Nanobody variants against a Micrococcaceae Hpt domain-containing protein

A methionine lay in the middle of a hydrophobic patch on the target, an Hpt domain-containing protein from Micrococcaceae, with arginines and aspartates nearby on the same mostly helical surface. All structures and binding outcomes here were computed, and none was measured.

Target sequence: MHLVGFGTKLDTAPIRKLAEDLSAEAALRFVDDYLGMLPGRLKRILRAVDQEDAKVALDALLSLRVTSSMSGALDTAASCRELESLVRAGHFAQARAEATRLSTELHYLQDAAPDVLQRARDELSRTSWN

Starting nanobody: QVKLEESGGGLVQAGRSLRLSCAASEHLFGYIFVGWFRQAPGKERESVAVIYTSFGATSYADSVKGRFTISRDNAKKTLYLQMNSLKPEDTAVYYCAADGRGPNDHISWGQGTQVTVSS

The predicted pose of the binder on its target:
Amino acid sequence: MHLVGFGTKLDTAPIRKLAEDLSAEAALRFVDDYLGMLPGRLKRILRAVDQEDAKVALDALLSLRVTSSMSGALDTAASCRELESLVRAGHFAQARAEATRLSTELHYLQDAAPDVLQRARDELSRTSWN
Amino acid sequence: QVKLEESGGGLVQAGRSLRLSCAASEHLFGYIFVGWFRQAPGKERESVAVIYTSFGATSYADSVKGRFTISRDNAKKTLYLQMNSLKPEDTAVYYCAADGRGPNDHISWGQGTQVTVSS
């Protein structure tokens, strides 16, 4: 089962494991923190790629990849790996196009954050309803 | 701007244990995550063990689950990685990292400590 994200989906398995290990509330706050950090990280990625600053671009991409993996945004994490490869190869025109596409897709996720959090809350609470 | 300094690396035989420490110049409470990464020659840097600071949630690479344990001592501003049952494939430079929350913040990295595991 996936939480809806506009061309980028959140896999619930990592989130369910976190909820089982700590609490559903902690898992939801983790997703909320992830969604809240996206604008800043995307802005930094886009700027660094546009400026062809490989060091800053790779740092920002690694940050997004790690937090995406932890949040279950596995397609986003995979996109970050592709971008890292392009940046390392010096293919900044391609990296710019891919980063722009990713940013557009994740902006829809950011705009839908309240709905995503509500759906996650509903999904996690169903197993405790008796 | 936090400074991170790793220690505890070295050469060890497979099956043995090693404990890495990372001393931080300031408290790590305001960071998104703190953790250990590693990079073997010719490979990309990979996540090993990470603590999400807001809730203490931990994540481990599949290859180290059950063998490695991340922990922290906030009073000492120190992050630890206990590495048990070491394997040759654990050979890498190990880095301590702290990821900032701000839009212009960067991951702070230590200089790295070499861990070499011999068969």

In the starting model, binder Y52 and S59 in CDR2 rested on that methionine, target M70. Binder F33, F37 and V50 gathered around target V66, while CDR3 reached target R41, R44, D59 and S63. Each variant was built from the working design, the best nanobody up to that point, and compared with it. Changed positions always belong to the binder.

The first variant combined A to Y at position 57 with R to H at position 101. A57 had grazed target L18 and L22, and R101 target D33 and R41. The pair was predicted to be neutral and was not kept. Y57 lay against target L18, L22 and M70 and hydrogen-bonded to target D21, while H101 stayed marginal. The added contacts brought no evident net gain.

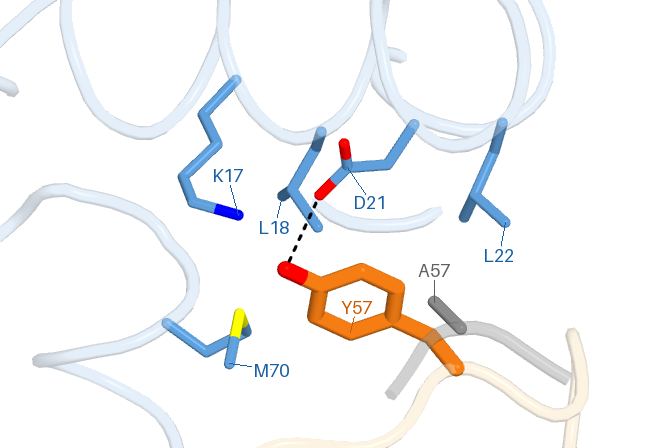
A to Y at position 57 near target L18, D21, L22 and M70, with the old side chain gray, the new one orange and target residues blue. Throughout, dashed lines are the polar contacts of just the one model drawn; only those that persist from model to model count as bonds in the text.

Next came F to I at position 55 and G to M at position 100. F55 had leaned on target A26 and R29, and the G100 backbone had hydrogen-bonded to target R41. Predicted affinity was about the same, so the starting design stayed. I55 met target L18, L22, A26 and F30. Target R41 lost its bonds to the binder backbone at 100 and 102 but gained a salt bridge with binder D105, possibly an even trade.

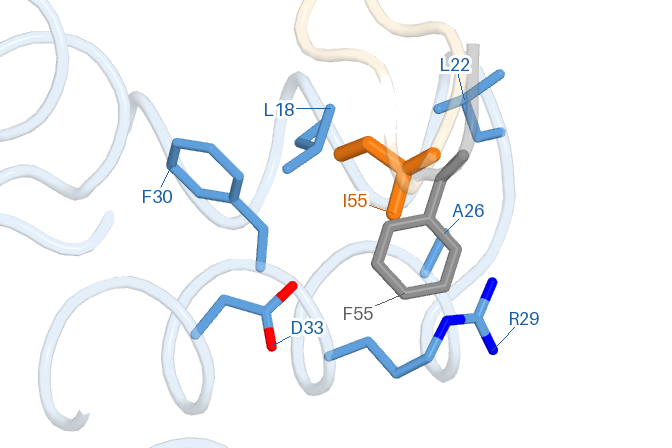
F to I at position 55 among target L18, L22, A26, R29 and F30.

S to G at position 59 was paired with N to D at position 104. S59 had contacted target M70, and N104 had only brushed target R44. The score was essentially level, and neither change was retained. G59 had no stable partner and D104 remained at the fringe of target R44, suggesting that the serine contact mattered little.

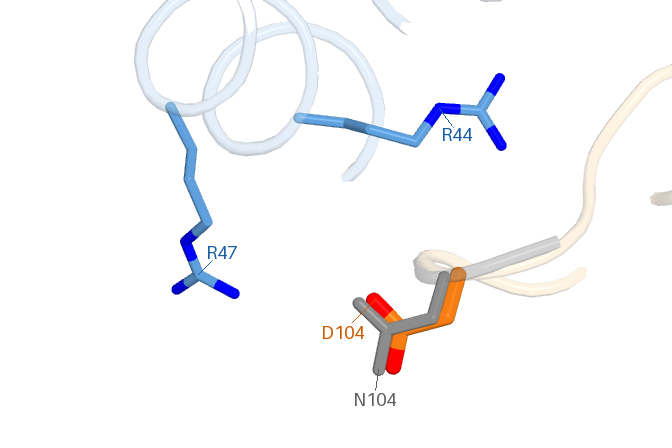
N to D at position 104 beside target R44 and R47.

Another variant carried F to S at position 29 and A to V at position 57. F29, in CDR1, had no lasting target contact, and A57 sat just within reach of target L18 and L22. This was predicted to strengthen binding and became the working design. V57 settled against target L18 and M70, while S29 stayed off the interface. Binder F55 also gained target F30, and binder D99 a salt bridge with target R44. Valine plausibly filled the hydrophobic patch better than alanine, though its effect was not isolated.

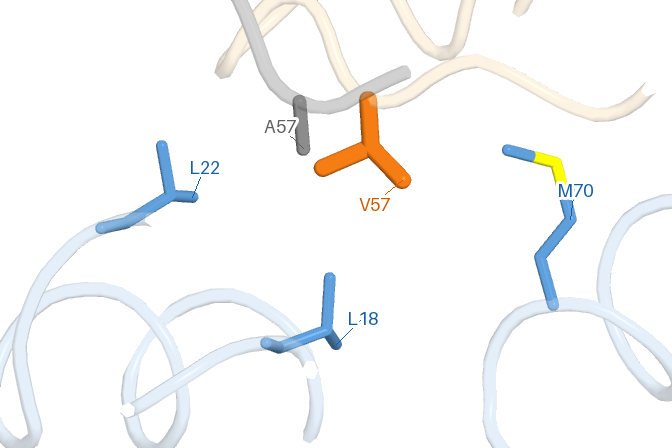
A to V at position 57 with target L18, L22 and M70.

The following changes were I to E at position 32, Y to H at position 52, N to D at position 104 and I to V at position 107. On the target, I32 had touched M37; Y52 had covered F30 and M70 and hydrogen-bonded to D33; N104 had bonded to R47; and I107 had lain along D59, L62 and S63. The predicted effect was positive, and all were carried forward. E32 formed a salt bridge with target R41, despite the like charge of target D33 nearby. H52 kept target F30 and M70, V107 added a backbone hydrogen bond to target D59, and D104 skimmed target R44. The new charge pair may have helped, but the credit belongs to the set.

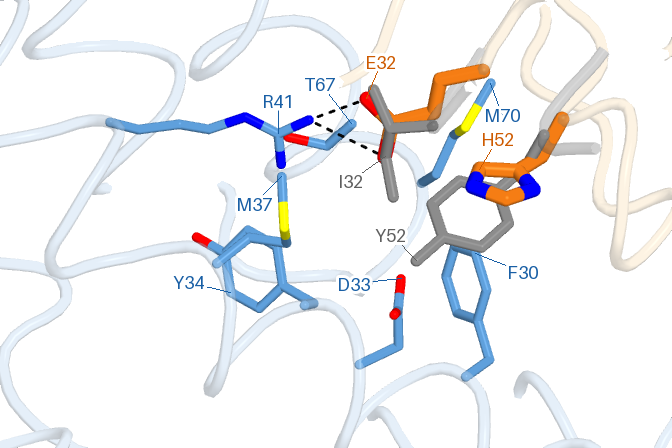
Y to H at position 52 and I to E at position 32, with target F30, D33, M37, R41 and M70.

F to A at position 55 was tried with D to Y at position 105. F55 had spanned target R29, F30 and D33, and the D105 backbone had bonded to target R44. Predicted affinity was much lower, and the variant was dropped. A55 reached only target F30. Y105 kept the backbone bond and lay on target M37, G40 and R41. Losing the ring at 55, or an acid near the target arginines, could explain the fall.

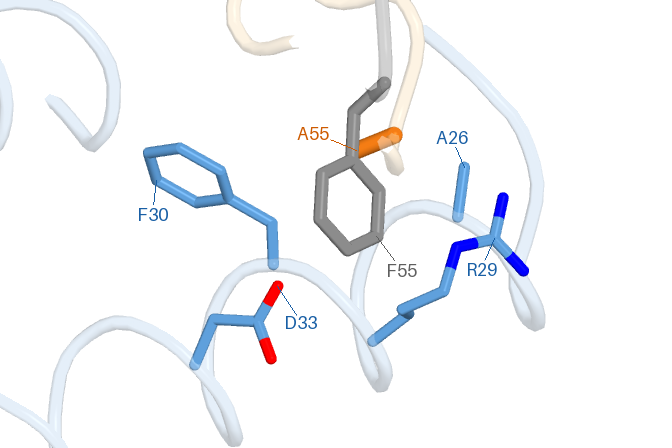
F to A at position 55 facing target A26, R29, F30 and D33.

D to N at position 99 came with V to R at position 107. D99 had hydrogen-bonded to target S63, and V107 had engaged target D59 and L62. Predicted binding hardly moved, leaving the working design in place. N99 preserved its bond, so that contact apparently needed no charge. R107 made a salt bridge with target D59, perhaps offset by the cost of ordering and desolvating a long side chain.

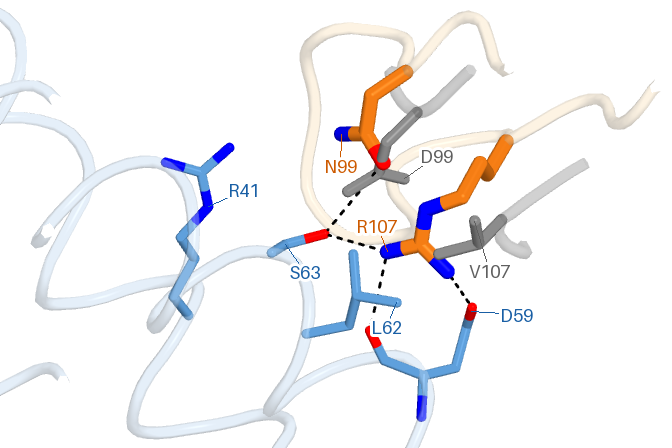
V to R at position 107 and D to N at position 99, near target D59, L62 and S63.

The next set was F to I at position 33, F to L at position 55, G to D at position 102 and D to G at position 104. F33 had covered target S63, V66 and T67, and F55 target R29, F30 and D33; G102 and D104 had grazed target R44. The variant was far inferior by the score and was set aside. I33 contacted target T67 and M70, L55 held only target F30, and D102 and G104 offered little contact. Reduced coverage by the two former rings was a plausible cause, as was moving a glycine within CDR3.

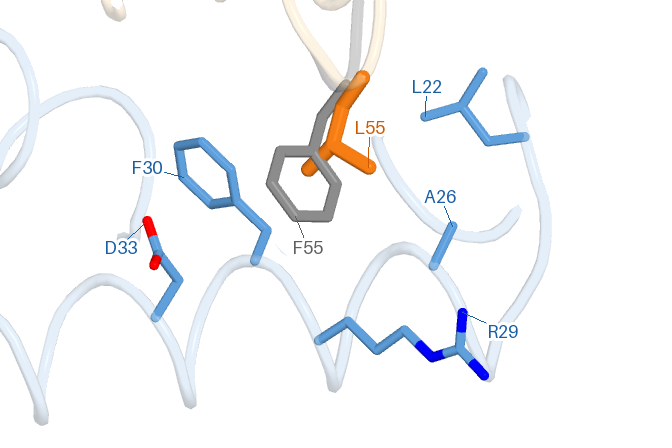
F to L at position 55 with target L22, A26, R29, F30 and D33.

V to W at position 57 was combined with P to W at position 103. V57 had nestled among target L18, L22, F30 and M70, and the P103 backbone had bonded to target R44. The pair was predicted to be strongly deleterious and was discarded. W57 kept most of those neighbors and reached target P14, and W103 retained the bond. Binder F33 lost target T67 and binder V50 lost target M70, so the added bulk may have disturbed the surrounding fit.

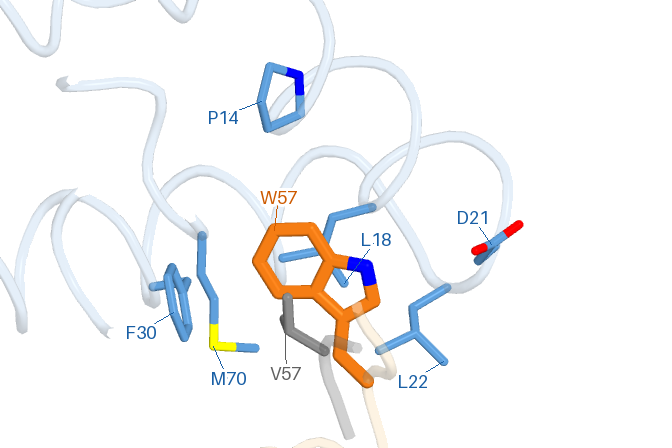
V to W at position 57 among target P14, L18, F30 and M70.

A further variant had F to R at position 33, D to L at position 105 and V to L at position 107. F33 had sat on target S63, V66 and T67, while the D105 and V107 backbones had bonded to target R44 and D59, respectively. It was predicted to weaken binding greatly and was not adopted. No reliable bound arrangement emerged, so contacts could not explain the result, although a charge beside target V66 would be expected to be costly.

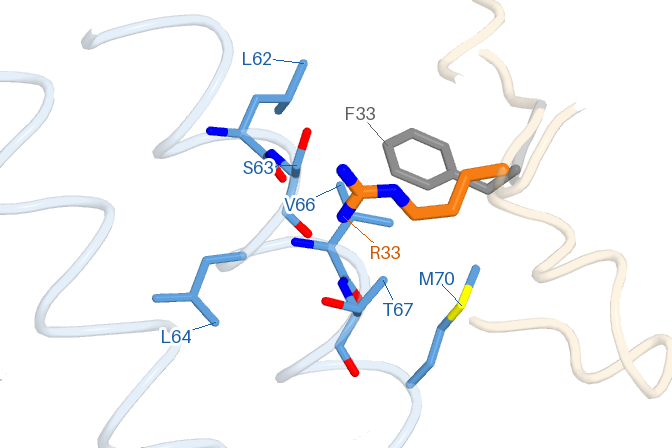
F to R at position 33, overlaid on the working design's pose near target S63, V66 and T67.

Then came F to S at position 33, F to L at position 55, D to A at position 104 and D to N at position 105. The phenylalanines had covered the patches around target V66 and F30, and both aspartates had lain near target R44. The predicted effect was strongly negative, and the working design stood. The model could not place this nanobody with confidence. Both aromatic surface and negative charge had gone, and either might have mattered.

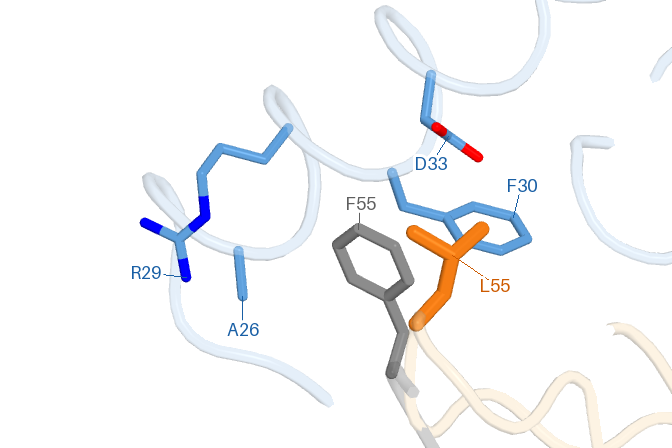
F to L at position 55, superimposed on the earlier pose beside target R29, F30 and D33.

F to R at position 33 was also tested with V to G at position 50, D to N at position 99 and V to T at position 107. F33 and V50 had shared target V66, D99 had bonded to target S63, and V107 had met target D59 and L62. Predicted affinity was far lower, and nothing was kept. The binding geometry was too uncertain to read; loss of hydrophobic cover over target V66 was one possible cause.

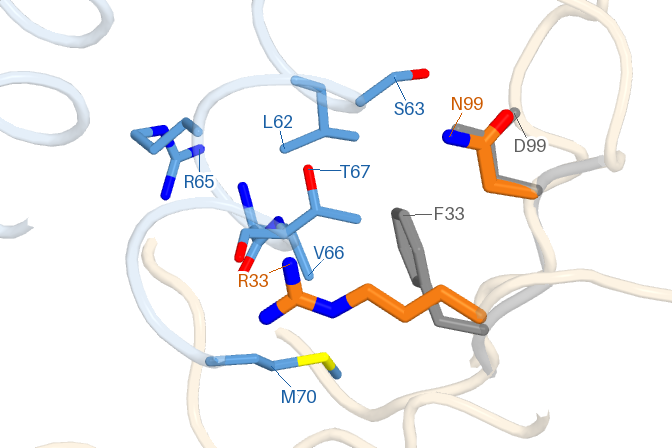
F to R at position 33 and D to N at position 99, placed on the earlier pose with target L62, S63 and V66.

Within CDR3, D to A at position 99 joined G to S at position 100 and H to T at position 106. D99 had hydrogen-bonded to target S63 and H106 to target D59, while G100 had no regular partner. The variant was superior by the score and became the working design. Both bonds disappeared, and the new residues made little or no contact. However, binder D105 exchanged its backbone bond for salt bridges with target R41 and R44 and rested on target A60. The benefit was probably indirect, through a loop that presented D105 better.

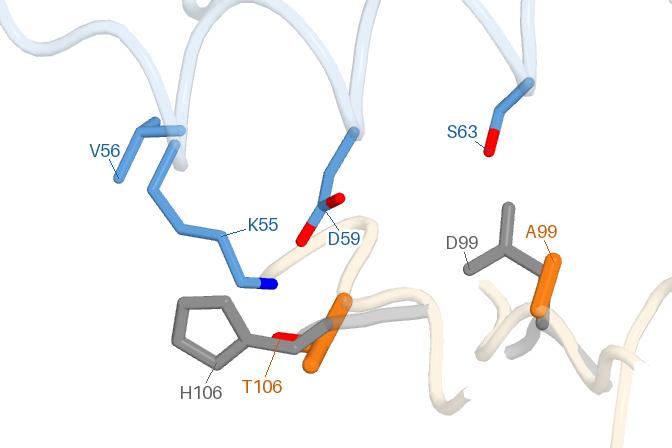
H to T at position 106 and D to A at position 99, near target K55, V56, D59 and S63.

F to L at position 33 was grouped with I to F at position 51 and G to T at position 102. F33 had pressed on target L62, S63 and V66, I51 had brushed target M70, and G102 had been free of steady contact. The set was predicted to be neutral and was not carried on. L33 covered target S63, V66, T67 and M70, while the others stayed peripheral. An aromatic ring at 33 therefore seemed dispensable if a hydrophobic side chain still covered target V66.

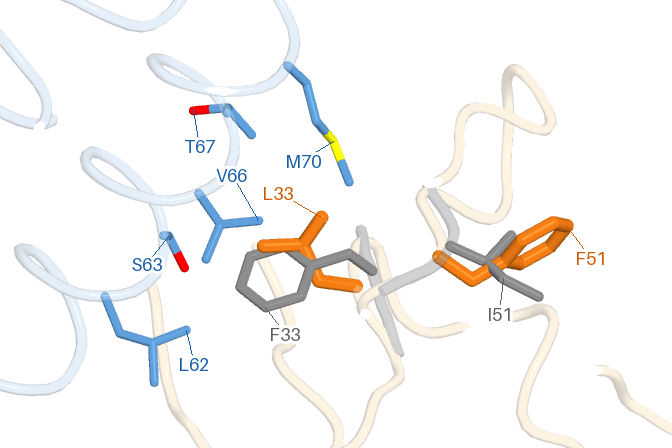
F to L at position 33 and I to F at position 51, with target S63, V66, T67 and M70.

D to E at position 105 accompanied V to I at position 107. D105 had bridged target R41 and R44, and V107 had contacted target D59 and L62. There was no appreciable predicted effect, and the working design remained. E105 kept both salt bridges and I107 reproduced the valine's contacts, suggesting room for an extra carbon at each site.

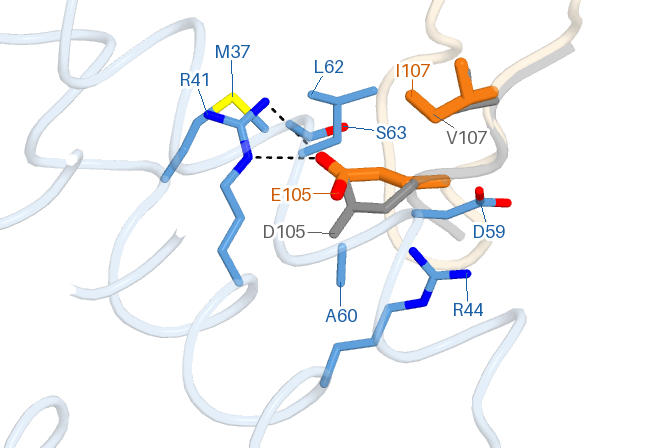
D to E at position 105 and V to I at position 107, with target R41, R44, D59 and L62.

Another combination was F to Y at position 33, F to L at position 55 and D to E at position 104. F33 had rested on target L62, S63 and V66, F55 on target R29, F30 and D33, and D104 lightly on target R44. It was predicted to weaken binding and was rejected. Y33 hydrogen-bonded to target S63 but lost target L62, L55 retained only target F30, and E104 stayed marginal. The new polar contacts may not have repaid the lost packing.

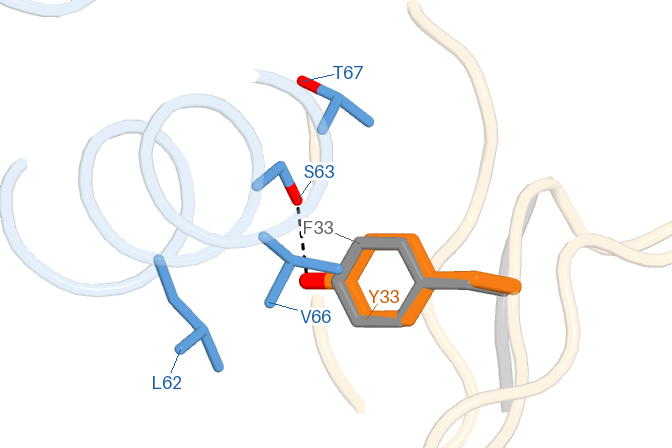
F to Y at position 33 against target L62, S63, V66 and T67.

E to N at position 32 was made together with R to P at position 101. E32 had paired with target R41, while R101 had formed a salt bridge with target D33 and leaned on target M37. The changes were predicted to be highly deleterious and were not kept. Neither new residue held a target contact. Losing both salt bridges was the likely reason, though proline may also have distorted CDR3.

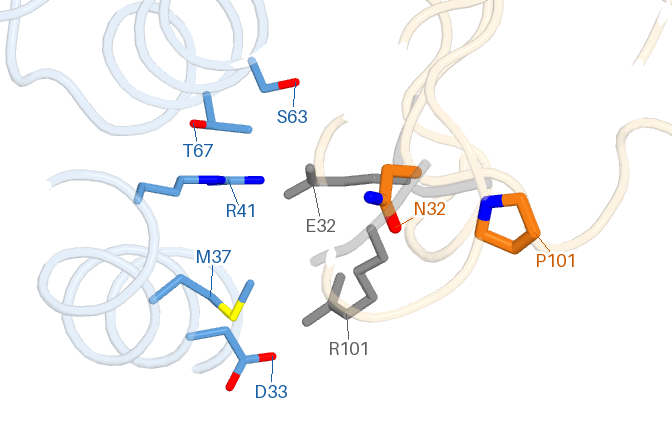
E to N at position 32 and R to P at position 101, near target D33, M37 and R41.

The best design overall differed from the start in carrying S29, E32, H52, V57, A99, S100, D104, T106 and V107. Its predicted affinity was much higher than that of the starting nanobody, and its interface was modelled with confidence.

Final nanobody: QVKLEESGGGLVQAGRSLRLSCAASEHLSGYEFVGWFRQAPGKERESVAVIHTSFGVTSYADSVKGRFTISRDNAKKTLYLQMNSLKPEDTAVYYCAAASRGPDDTVSWGQGTQVTVSS

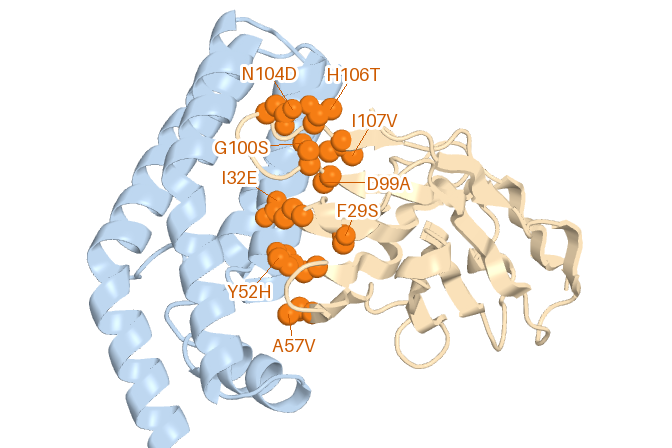
The whole final complex, with the target pale blue, the binder pale orange and side chains that differ from the start as orange spheres.

The predictions favored hydrophobic cover on two adjoining patches. Around target L62 and V66, that meant phenylalanine or leucine at binder position 33 and valine or isoleucine at 107, supported by binder F37, V50 and W109; arginine was also tolerated at 107. Around target L18, F30 and M70, it meant a compact valine at binder position 57 beside the rings of H52 and F55. They also favored complementary charges: binder E32 facing target R41, an acid at binder position 105 reaching target R41 and R44, and binder R101 facing target D33. Framework E44 of the binder paired with target R88 but was never varied.

The predictions disfavored variants with arginine, serine, isoleucine or tyrosine at 33, alanine or leucine at 55, tryptophans at 57 and 103, no acid at 105, or joint loss of the charges at 32 and 101. Because changes always came in groups, these preferences remain inferences. Extra contacts alone were often not enough, and the favored designs kept their hydrophobic cover while pairing acids with the target's arginines.